# Substitutions in an antibody against an ArsR-type protein

The starting design is an antibody Fv, modelled with its light-chain loops against helices of the target and its heavy-chain CDR-H3 loop alongside. The target is an HTH ArsR-type domain-containing protein from Candidatus Bathyarchaeota.

Target sequence: MKPFSNEAYYVFFSALANRTRLAIIDVLKDYPKTILEISEILDLKEKTITDTLKPLVDCMIVDSKKTGKENRYFLNKEIIEPLSEMLAFHVNKYCPGLEKCIPPSKLREYMKHEAAKTTYIEHE

Starting design: VH: EVQLVESGGGLIQPGGSLRLSCSASEFTISNYYMTWVRQAPGKGLEWVSIIFSGGDTNYADSVKGRFSISRDDSRNTLYLQMNSLRAEDTAVYYCARISGTYYGGRWAASFDIWGQGTMVTVSS VL: QSALTQPPSASGSPGQSVTISCTGTRSGVGLVYPVSWYQQHPGKAPKLIISENSKRPSGVPARFSGSKSGNRASLTVSGLQTEDEADYYCSSFKFVLLRAVFGTGTKVTVL

A model of the two together, with the target as the first chain:
């Protein structure tokens, strides 16, 4: 496999750094869904879902299968599952709060401090 | 103790503007997502707006384009600028802190600390 | 923006159990994200009583329990006491979209 340029990596990750695209990917983790189902879960207009799905399908991140009149959309597991597992592992291990990741050398001390306060993790 | 205290409410005519403040004590607001929630007299809770330390914001459809959430990290204070006020904006306005953990493959977020609220009355 | 559906009221005698439902706007979809529950006494700010569908914050009595299955979340108040008379709201937070929604609210009356 030929190596990609840094520009190709930038384009790929910049496309994923979109809240609506990530929300659609998140909703599709469970099982294939129609545009109407995605629209209702996210409380977004069907046009927004359709427009957001187009680049995801074009880039093979999402695929579709027609059943009767309607398309059902699903994740391309070969692309998304390895990435999702890596990110979930990182978040679970190093990011005990919503927005903050803690270095491993400080994590044990931080978790002891937070356990003494509440069931929620706070930043210093 | 951890506290949020709202101020800046009052009586205003339709079309007017008002800025609400929310002072935080014993935690740093820039480490959390912060939000505004309102409650019209005798009615339920309605989410209004949210801000993250990185500047990401969002608004309920009912206030989008009229309200602006911001914060001053040096004063540890959250703001809600409300413009083009309408009678339906009459409510108690609460600020709240969002806390969350990674749960079941998704972020489980909740409003763990609330202020006492400040009353905004928009009267023709 | 769609609210989560709750019954407008629920009641029970002291010592009984009351269960409040919270459902999305359409059966089978809409309640994908974890649910939290809030208690609000008249004239007071809401207070978090359940997070992560079923987790109780420190200081919340064990008689409060929550669950979620499919498009339905439930809050159960067992061993009902007079101070449990309040309004109760569920909430769901679509974090990736930075959007939250509250339920329509349930007034619990202790008979």
């Amino acid at each position: 496999m030929k190596p990609f340029s840094n520009e190709a990596y930038y384009v790929f990750f910049s496309a994923l750094a979109n809240r609506t695209r990530l929300a659609i990917i998140d909703v599709l983790k469970d099982y294939p869904k129609t545009i109407l189902e995605i629209s209702e879960i996210l409380d977004l207009k069907e046009k927004t879902i359709t427009d957001t799905l187009k680049p995801l399908v074009d880039c093979m991140i999402v695929d579709s299968k027609k059943t009767g009149k309607e398309n059902r959309y699903f994740l391309n597991k070969e692309i998304i599952e390895p990435l999702s597992e890596m990110l979930a592992f990182h978040v679970n291990k190093y990011c005990p709060g919503l927005e903050k990741c803690i270095p491993p050398s400080k994590l044990r001390e931080y978790m002891k401090h937070e356990a003494a306060k509440t069931t929620y993790i706070e930043h210093e | 103790e951890v506290q949020l205290v709202e101020s800046g409410g009052g009586l205003i005519q339709p079309g007017g503007s008002l800025r609400l403040s929310c002072s935080a004590s014993e935690f740093t607001i820039s480490n959390y997502y912060m939000t505004w929630v309102r409650q019209a007299p005798g009615k339920g809770l309605e989410w209004v707006s949210i801000i993250f330390s990185g500047g990401d914001t969002n608004y309920a459809d009912s206030v989008k384009g009229r309200f602006s959430i911001s914060r001053d990290d040096s004063r540890n204070t959250l703001y809600l600028q409300m413009n083009s006020l309408r009678a339906e904006d009459t409510a108690v306005y609460y600020c709240a802190r969002i806390s969350g953990t990674y749960y079941g493959g998704r972020w489980a977020a909740s409003f763990d600390i609330w202020g006492q609220g400040t009353m905004v009355t928009v009267s023709s | 923006q769609s609210a989560l559906t709750q019954p407008p009221s629920a009641s029970g005698s002291p010592g009984q159990s009351v269960t409040i439902s919270c459902t999305g706007t359409r059966s089978g979809v809409g309640l994908v994200y974890p649910v939290s529950w809030y208690q609000q006494h008249p004239g007071k700010a809401p207070k978090l009583i359940i997070s992560e569908n079923s987790k109780r914050p420190s200081g919340v009595p064990a008689r409060f329990s929550g669950s979620k299955s499919g498009n339905r979340a439930s809050l159960t108040v067992s061993g009902l006491q007079t101070e449990d008379e309040a309004d109760y709201y569920c909430s769901s937070f679509k974090f990736v979209l930075l959007r939250a929604v509250f339920g329509t609210g349930t007034k619990v009356t202790v008979l």

Numbering runs sequentially along each chain, without an antibody numbering scheme. CDR-L3 lies across target R19, L22, A23 and L42, while heavy W107 rests against target G97 and L98. Salt bridges include heavy D56 to target R19 and light R99 to target D43.

All structures and outcomes here are computed predictions, and none has been checked by experiment.

## Light V96F

What happens when this CDR-L3 valine becomes phenylalanine? The predicted effect is positive, and the variant becomes the running best. Both residues hydrogen-bond through their backbone to target R19 and touch L22 and A23, but the ring lies against D26 where valine lay against R19. The pose shifts, and light Y33 loses its hydrogen bond to target D26. The larger side chain may cover this helix face better.

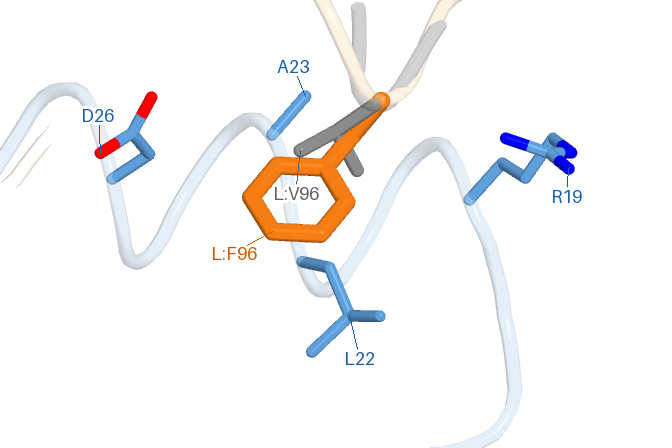
Light V96F beside target R19, L22, A23 and D26, with the old side chain gray, the new one orange and target residues blue. Dashes in these pictures mark polar contacts in a single prediction; the description keeps to bonds found in a majority of the models.

## Light K94H

How does histidine fare in place of this CDR-L3 lysine? It underperforms in silico, so lysine stays. Lysine rests against target L42, which histidine only grazes, suggesting that the long, flexible chain reaches the leucine better. Light Y33 regains its hydrogen bond to target D26 without making up the difference.

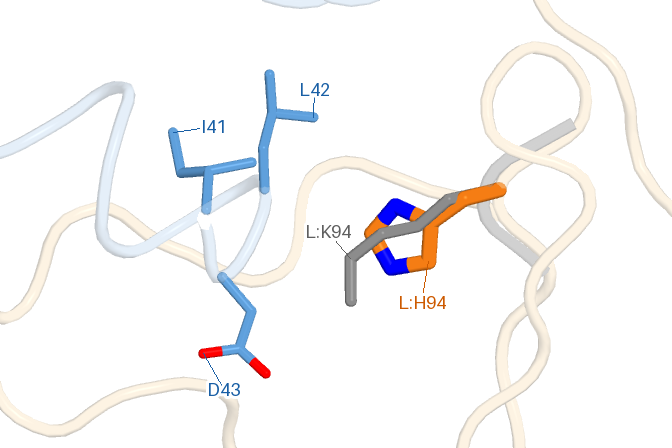
Light K94H with target I41, L42 and D43.

## Light S27H

What does histidine do at this CDR-L1 serine? The predicted effect is neutral, and serine is retained. Either residue hydrogen-bonds to target E40. Histidine also leans against that glutamate, but the added contact brings no clear benefit.

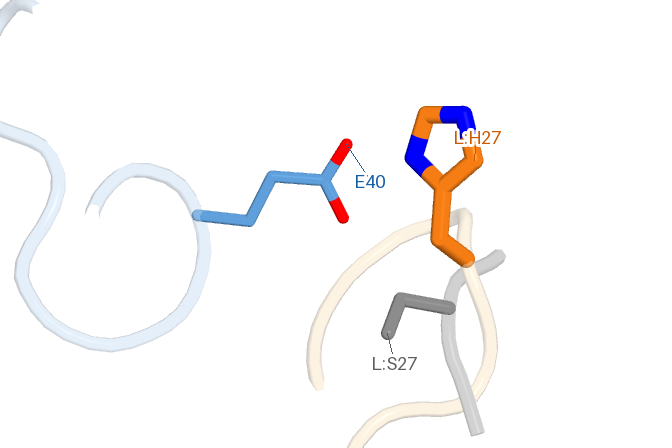
Light S27H near target E40.

## Light R99K

Does it matter which positive residue occupies this CDR-L3 site? Lysine performs about as well in silico, and arginine stays. Arginine forms a salt bridge with target D43 and hydrogen bonds to the backbone of L42 and D43. Lysine keeps only the bond to the D43 backbone, so the other links appear dispensable here.

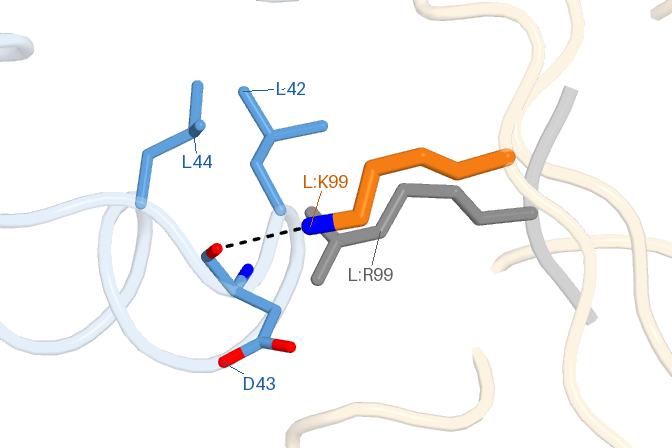
Light R99K with target L42, D43 and L44.

## Heavy F52I/G105Q

What follows from pairing isoleucine in CDR-H2 with glutamine in CDR-H3? The variant outperforms the running best in silico, and both substitutions are carried forward. Heavy position 52 hardly meets target R19 before or after. At heavy 105, glutamine preserves glycine's backbone hydrogen bond to target K29 and adds packing against that lysine.

Next door, heavy R106 gains a hydrogen bond to the backbone of target V27, though it also approaches the like-charged K33. The new packing is a plausible contributor, but neither substitution is tested alone.

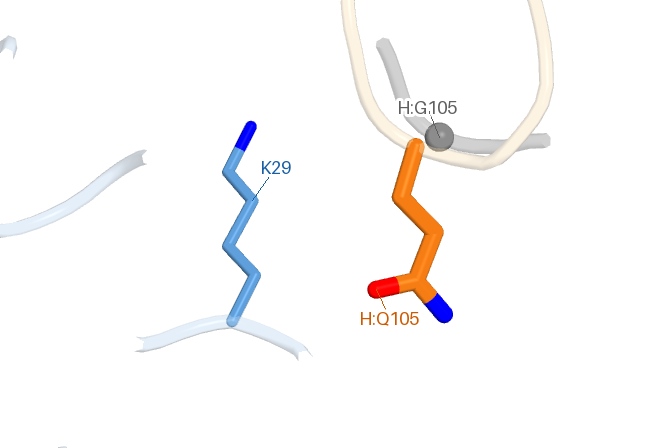
Heavy G105Q beside target K29.

## Heavy Y33F

What if this CDR-H1 tyrosine loses its hydroxyl? The prediction is essentially unchanged, so tyrosine remains. Both rings sit against target L98, suggesting that the hydroxyl contributes little. Heavy Y102 picks up contact with target V91, to no evident advantage.

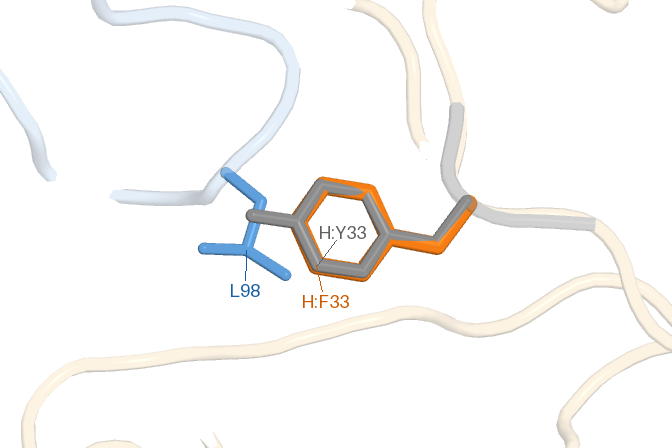
Heavy Y33F near target L98, with the old binder laid onto the new pose.

## Heavy Y33L/D56S

How does leucine at the same site fare together with serine in CDR-H2? The predicted effect is negative, and neither is kept. Leucine still contacts target L98, but serine scarcely reaches target R19, with which aspartate formed a salt bridge. Losing that charge pair is a likely cost, although removal of the aromatic ring could also matter.

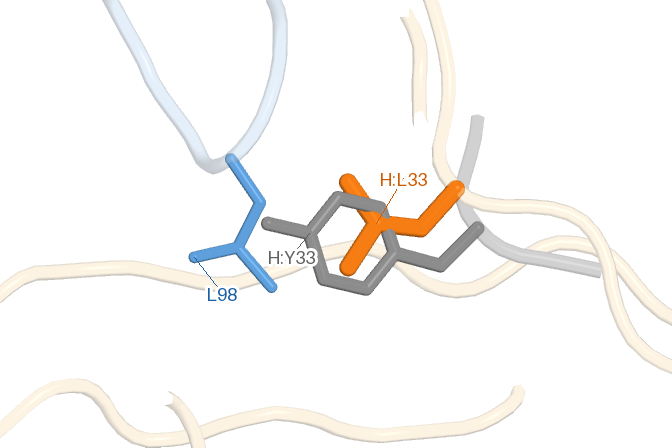
Heavy Y33L beside target L98.

## Light F96I

Can isoleucine take over from the phenylalanine introduced in CDR-L3? This variant underperforms in silico, leaving phenylalanine in place. Isoleucine retains the backbone hydrogen bond to target R19 and the contacts with L22, A23 and D26, and even adds packing against R19.

The losses lie elsewhere: light L97 leaves target L44, and heavy R106 loses its bond to the target V27 backbone while moving away from K33. Since valine and isoleucine both trail phenylalanine, a broad ring may seat the loop better than a branched aliphatic group.

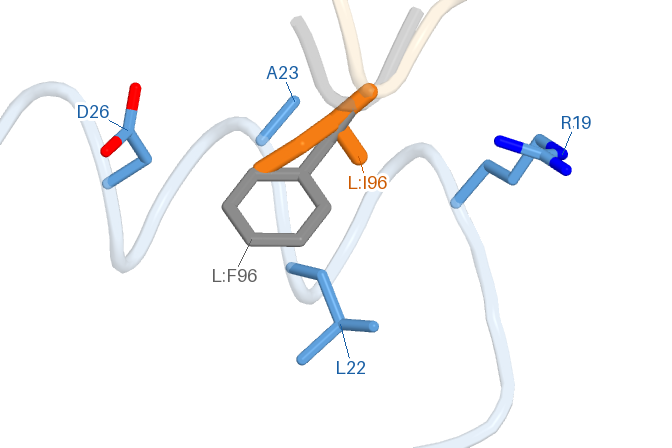
Light F96I with target R19, L22, A23 and D26.

## Light Y33R

What comes of replacing this CDR-L1 tyrosine with arginine? The predicted effect is negative, so tyrosine is retained. Packing against target L42 gives way to a salt bridge with D26. Heavy R106 again loses its bond to target V27 and its proximity to K33, while heavy Y102 gains contact with target V91. The new charge pair apparently cannot replace an aromatic ring against nonpolar surface.

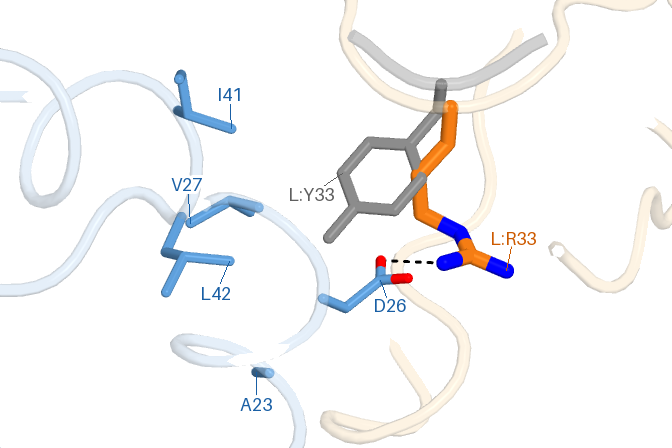
Light Y33R among target A23, D26, V27, I41 and L42.

## Light K55R

Does exchanging lysine for arginine in CDR-L2 make a difference? The variant is about level with the running best in silico and is not adopted. Lysine has no stable partner, whereas arginine reaches target Y120. Heavy Y32 gains a hydrogen bond to target E114, but heavy R97 comes near the similarly charged target K117. These changes may offset one another or simply matter little.

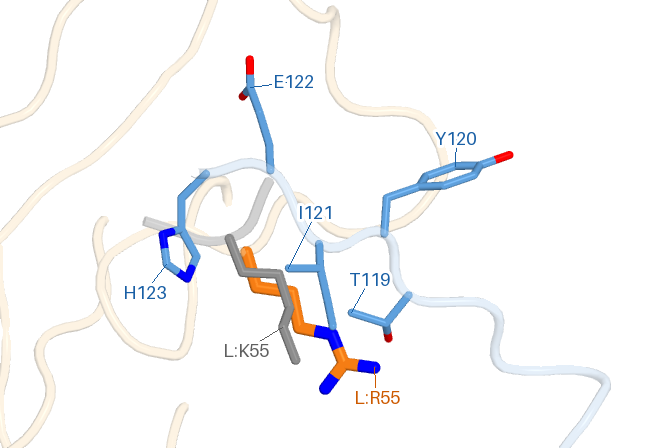
Light K55R with target T119, Y120, I121, E122 and H123.

## Heavy R106L

What happens when leucine replaces this CDR-H3 arginine? There is little predicted effect, and arginine stays. Leucine still lies against target D26 but gives up the salt bridge to D30 and the hydrogen bonds to the D26 and V27 backbone. It also removes a positive charge near target K33, while light Y33 and F96 gain packing against target D26 and R19, respectively. Reduced repulsion and added packing may balance the lost polar bonds.

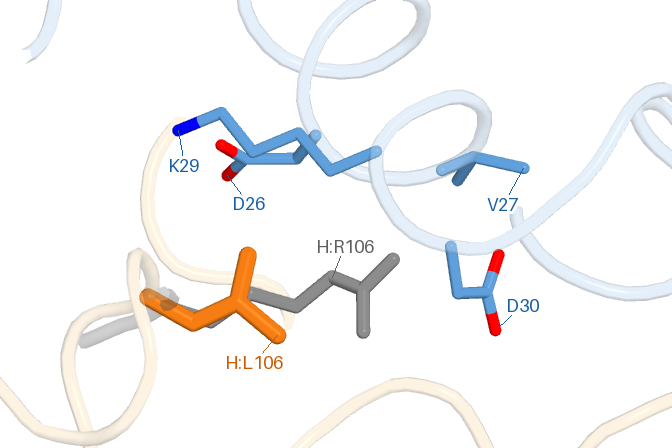
Heavy R106L with target D26, V27, K29 and D30.

## Heavy A109L

How does leucine compare with this CDR-H3 alanine? It outperforms alanine in silico and joins the running best. Alanine only brushes target L98, whereas leucine is long enough to settle against it. Heavy Y102 also gains contact with target V91, and heavy W107 with target C101. The extra bulk probably completes a hydrophobic cluster around the target leucine.

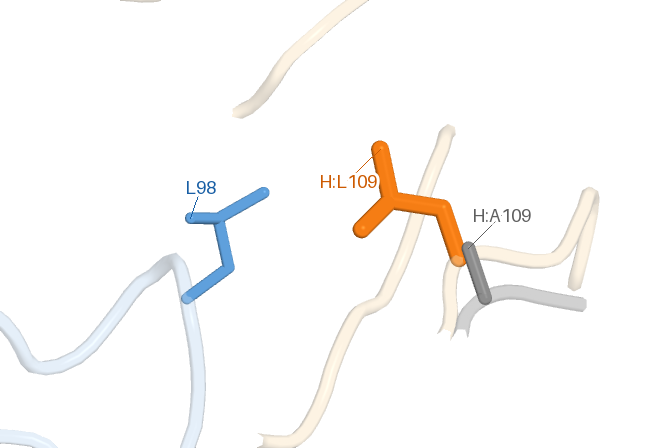
Heavy A109L beside target L98.

## Light S27E/F95M

What do glutamate in CDR-L1 and methionine in CDR-L3 do together? Their predicted effect is negative, and the pair is dropped. In this pose, neither residue at light 27 holds a lasting target contact. Methionine touches target L98 as phenylalanine did, and light V29 gains a backbone hydrogen bond to target Y31. These contacts do not explain the decline, and neither substitution can be singled out.

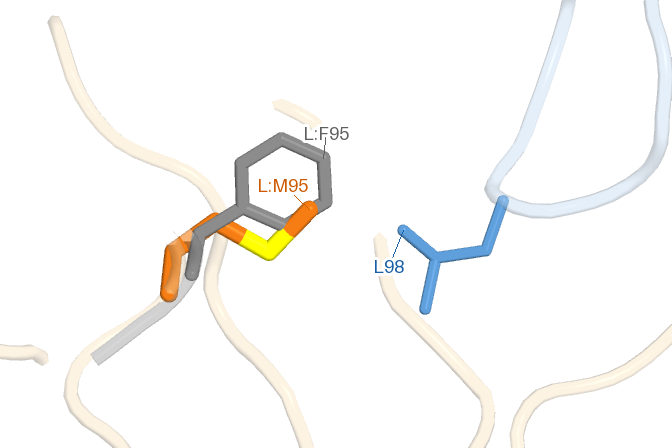
Light F95M near target L98.

## Heavy Q105W/light L98W

What if CDR-H3 and CDR-L3 each receive a tryptophan? The combination underperforms in silico and is set aside. Local contacts persist, with heavy 105 against target K29 and light 98 against target R19. However, heavy D56 loses its salt bridge to target R19, and light R99 loses both its salt bridge and its hydrogen bond to target D43. One or both bulky rings may displace these polar partners.

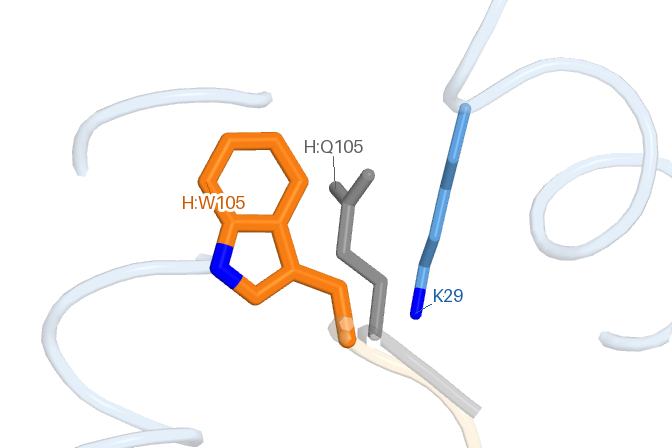
Heavy Q105W beside target K29.

## Heavy G54A

Does adding a methyl group to this CDR-H2 glycine matter? The prediction hardly moves, and glycine is kept. Glycine skims target P104 and R108, and alanine skims only R108, consistent with a position at the edge of the interface.

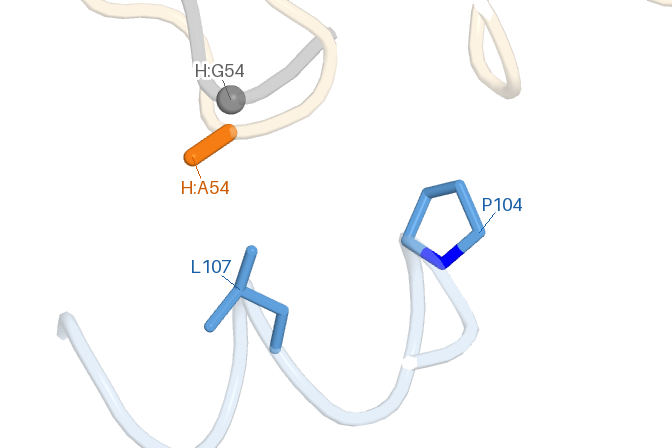
Heavy G54A with target P104 and L107.

## Heavy G100L

How does leucine fare at this CDR-H3 glycine? The predicted effect is negative, so the running best stands. Glycine makes a backbone-to-backbone hydrogen bond with target L98, while leucine has no consistent target contact. Heavy Y102 also parts from target V91, and heavy W107 from target G97 and C101. A side chain this large probably prevents the loop's close approach.

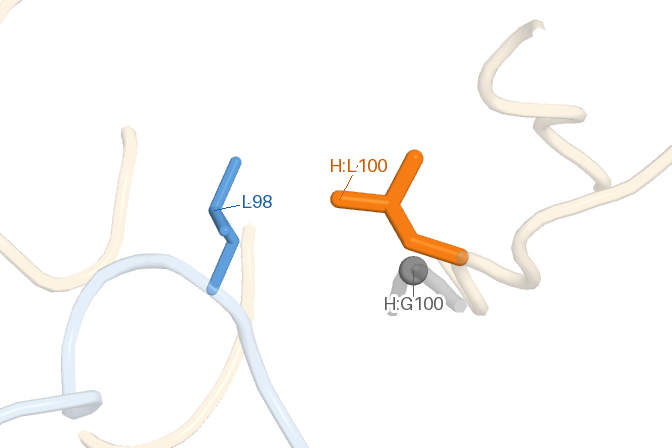
Heavy G100L near target L98.

## Light V96F with heavy F52I/G105Q/A109L

The best design overall carries these four substitutions. It outperforms the start in silico by a large margin, and its interface is predicted with moderate confidence.

Final design: VH: EVQLVESGGGLIQPGGSLRLSCSASEFTISNYYMTWVRQAPGKGLEWVSIIISGGDTNYADSVKGRFSISRDDSRNTLYLQMNSLRAEDTAVYYCARISGTYYGQRWALSFDIWGQGTMVTVSS VL: QSALTQPPSASGSPGQSVTISCTGTRSGVGLVYPVSWYQQHPGKAPKLIISENSKRPSGVPARFSGSKSGNRASLTVSGLQTEDEADYYCSSFKFFLLRAVFGTGTKVTVL

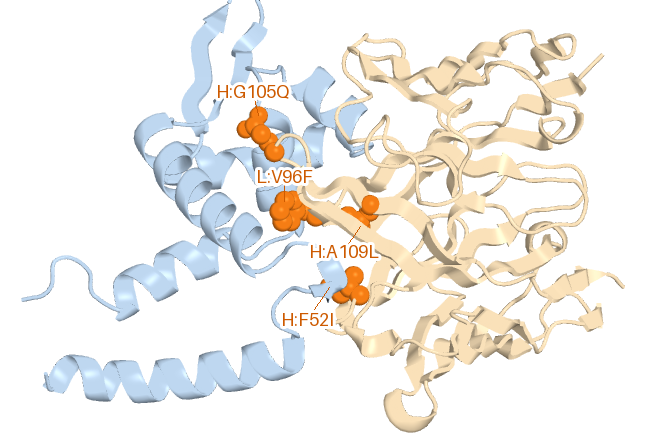
The whole final complex, with the target pale blue, the binder pale orange and side chains that differ from the start as orange spheres.

## What this target wants from a binder

The predictions favor well-fitted nonpolar contact in two regions. On the helix bearing target L22, A23 and D26, they prefer phenylalanine to valine or isoleucine at light 96, with tyrosine at light 33 and lysine at light 94 covering the neighboring surface. Around target L98, they favor leucine at heavy 109 among the rings of heavy Y33, heavy W107 and light F95, with glycine at heavy 100 allowing a backbone hydrogen bond.

They also favor heavy I52 and Q105 as a pair, and probably an acidic heavy 56 facing target R19, although that bridge is lost only in double substitutions. Light 99 tolerates lysine, heavy 106 leucine and heavy 33 phenylalanine, while extra peripheral contacts offer little. The predictions argue against bulk at heavy 100, tryptophans at both heavy 105 and light 98, the light S27E/F95M pair, and trading the ring of light Y33 for arginine's charge.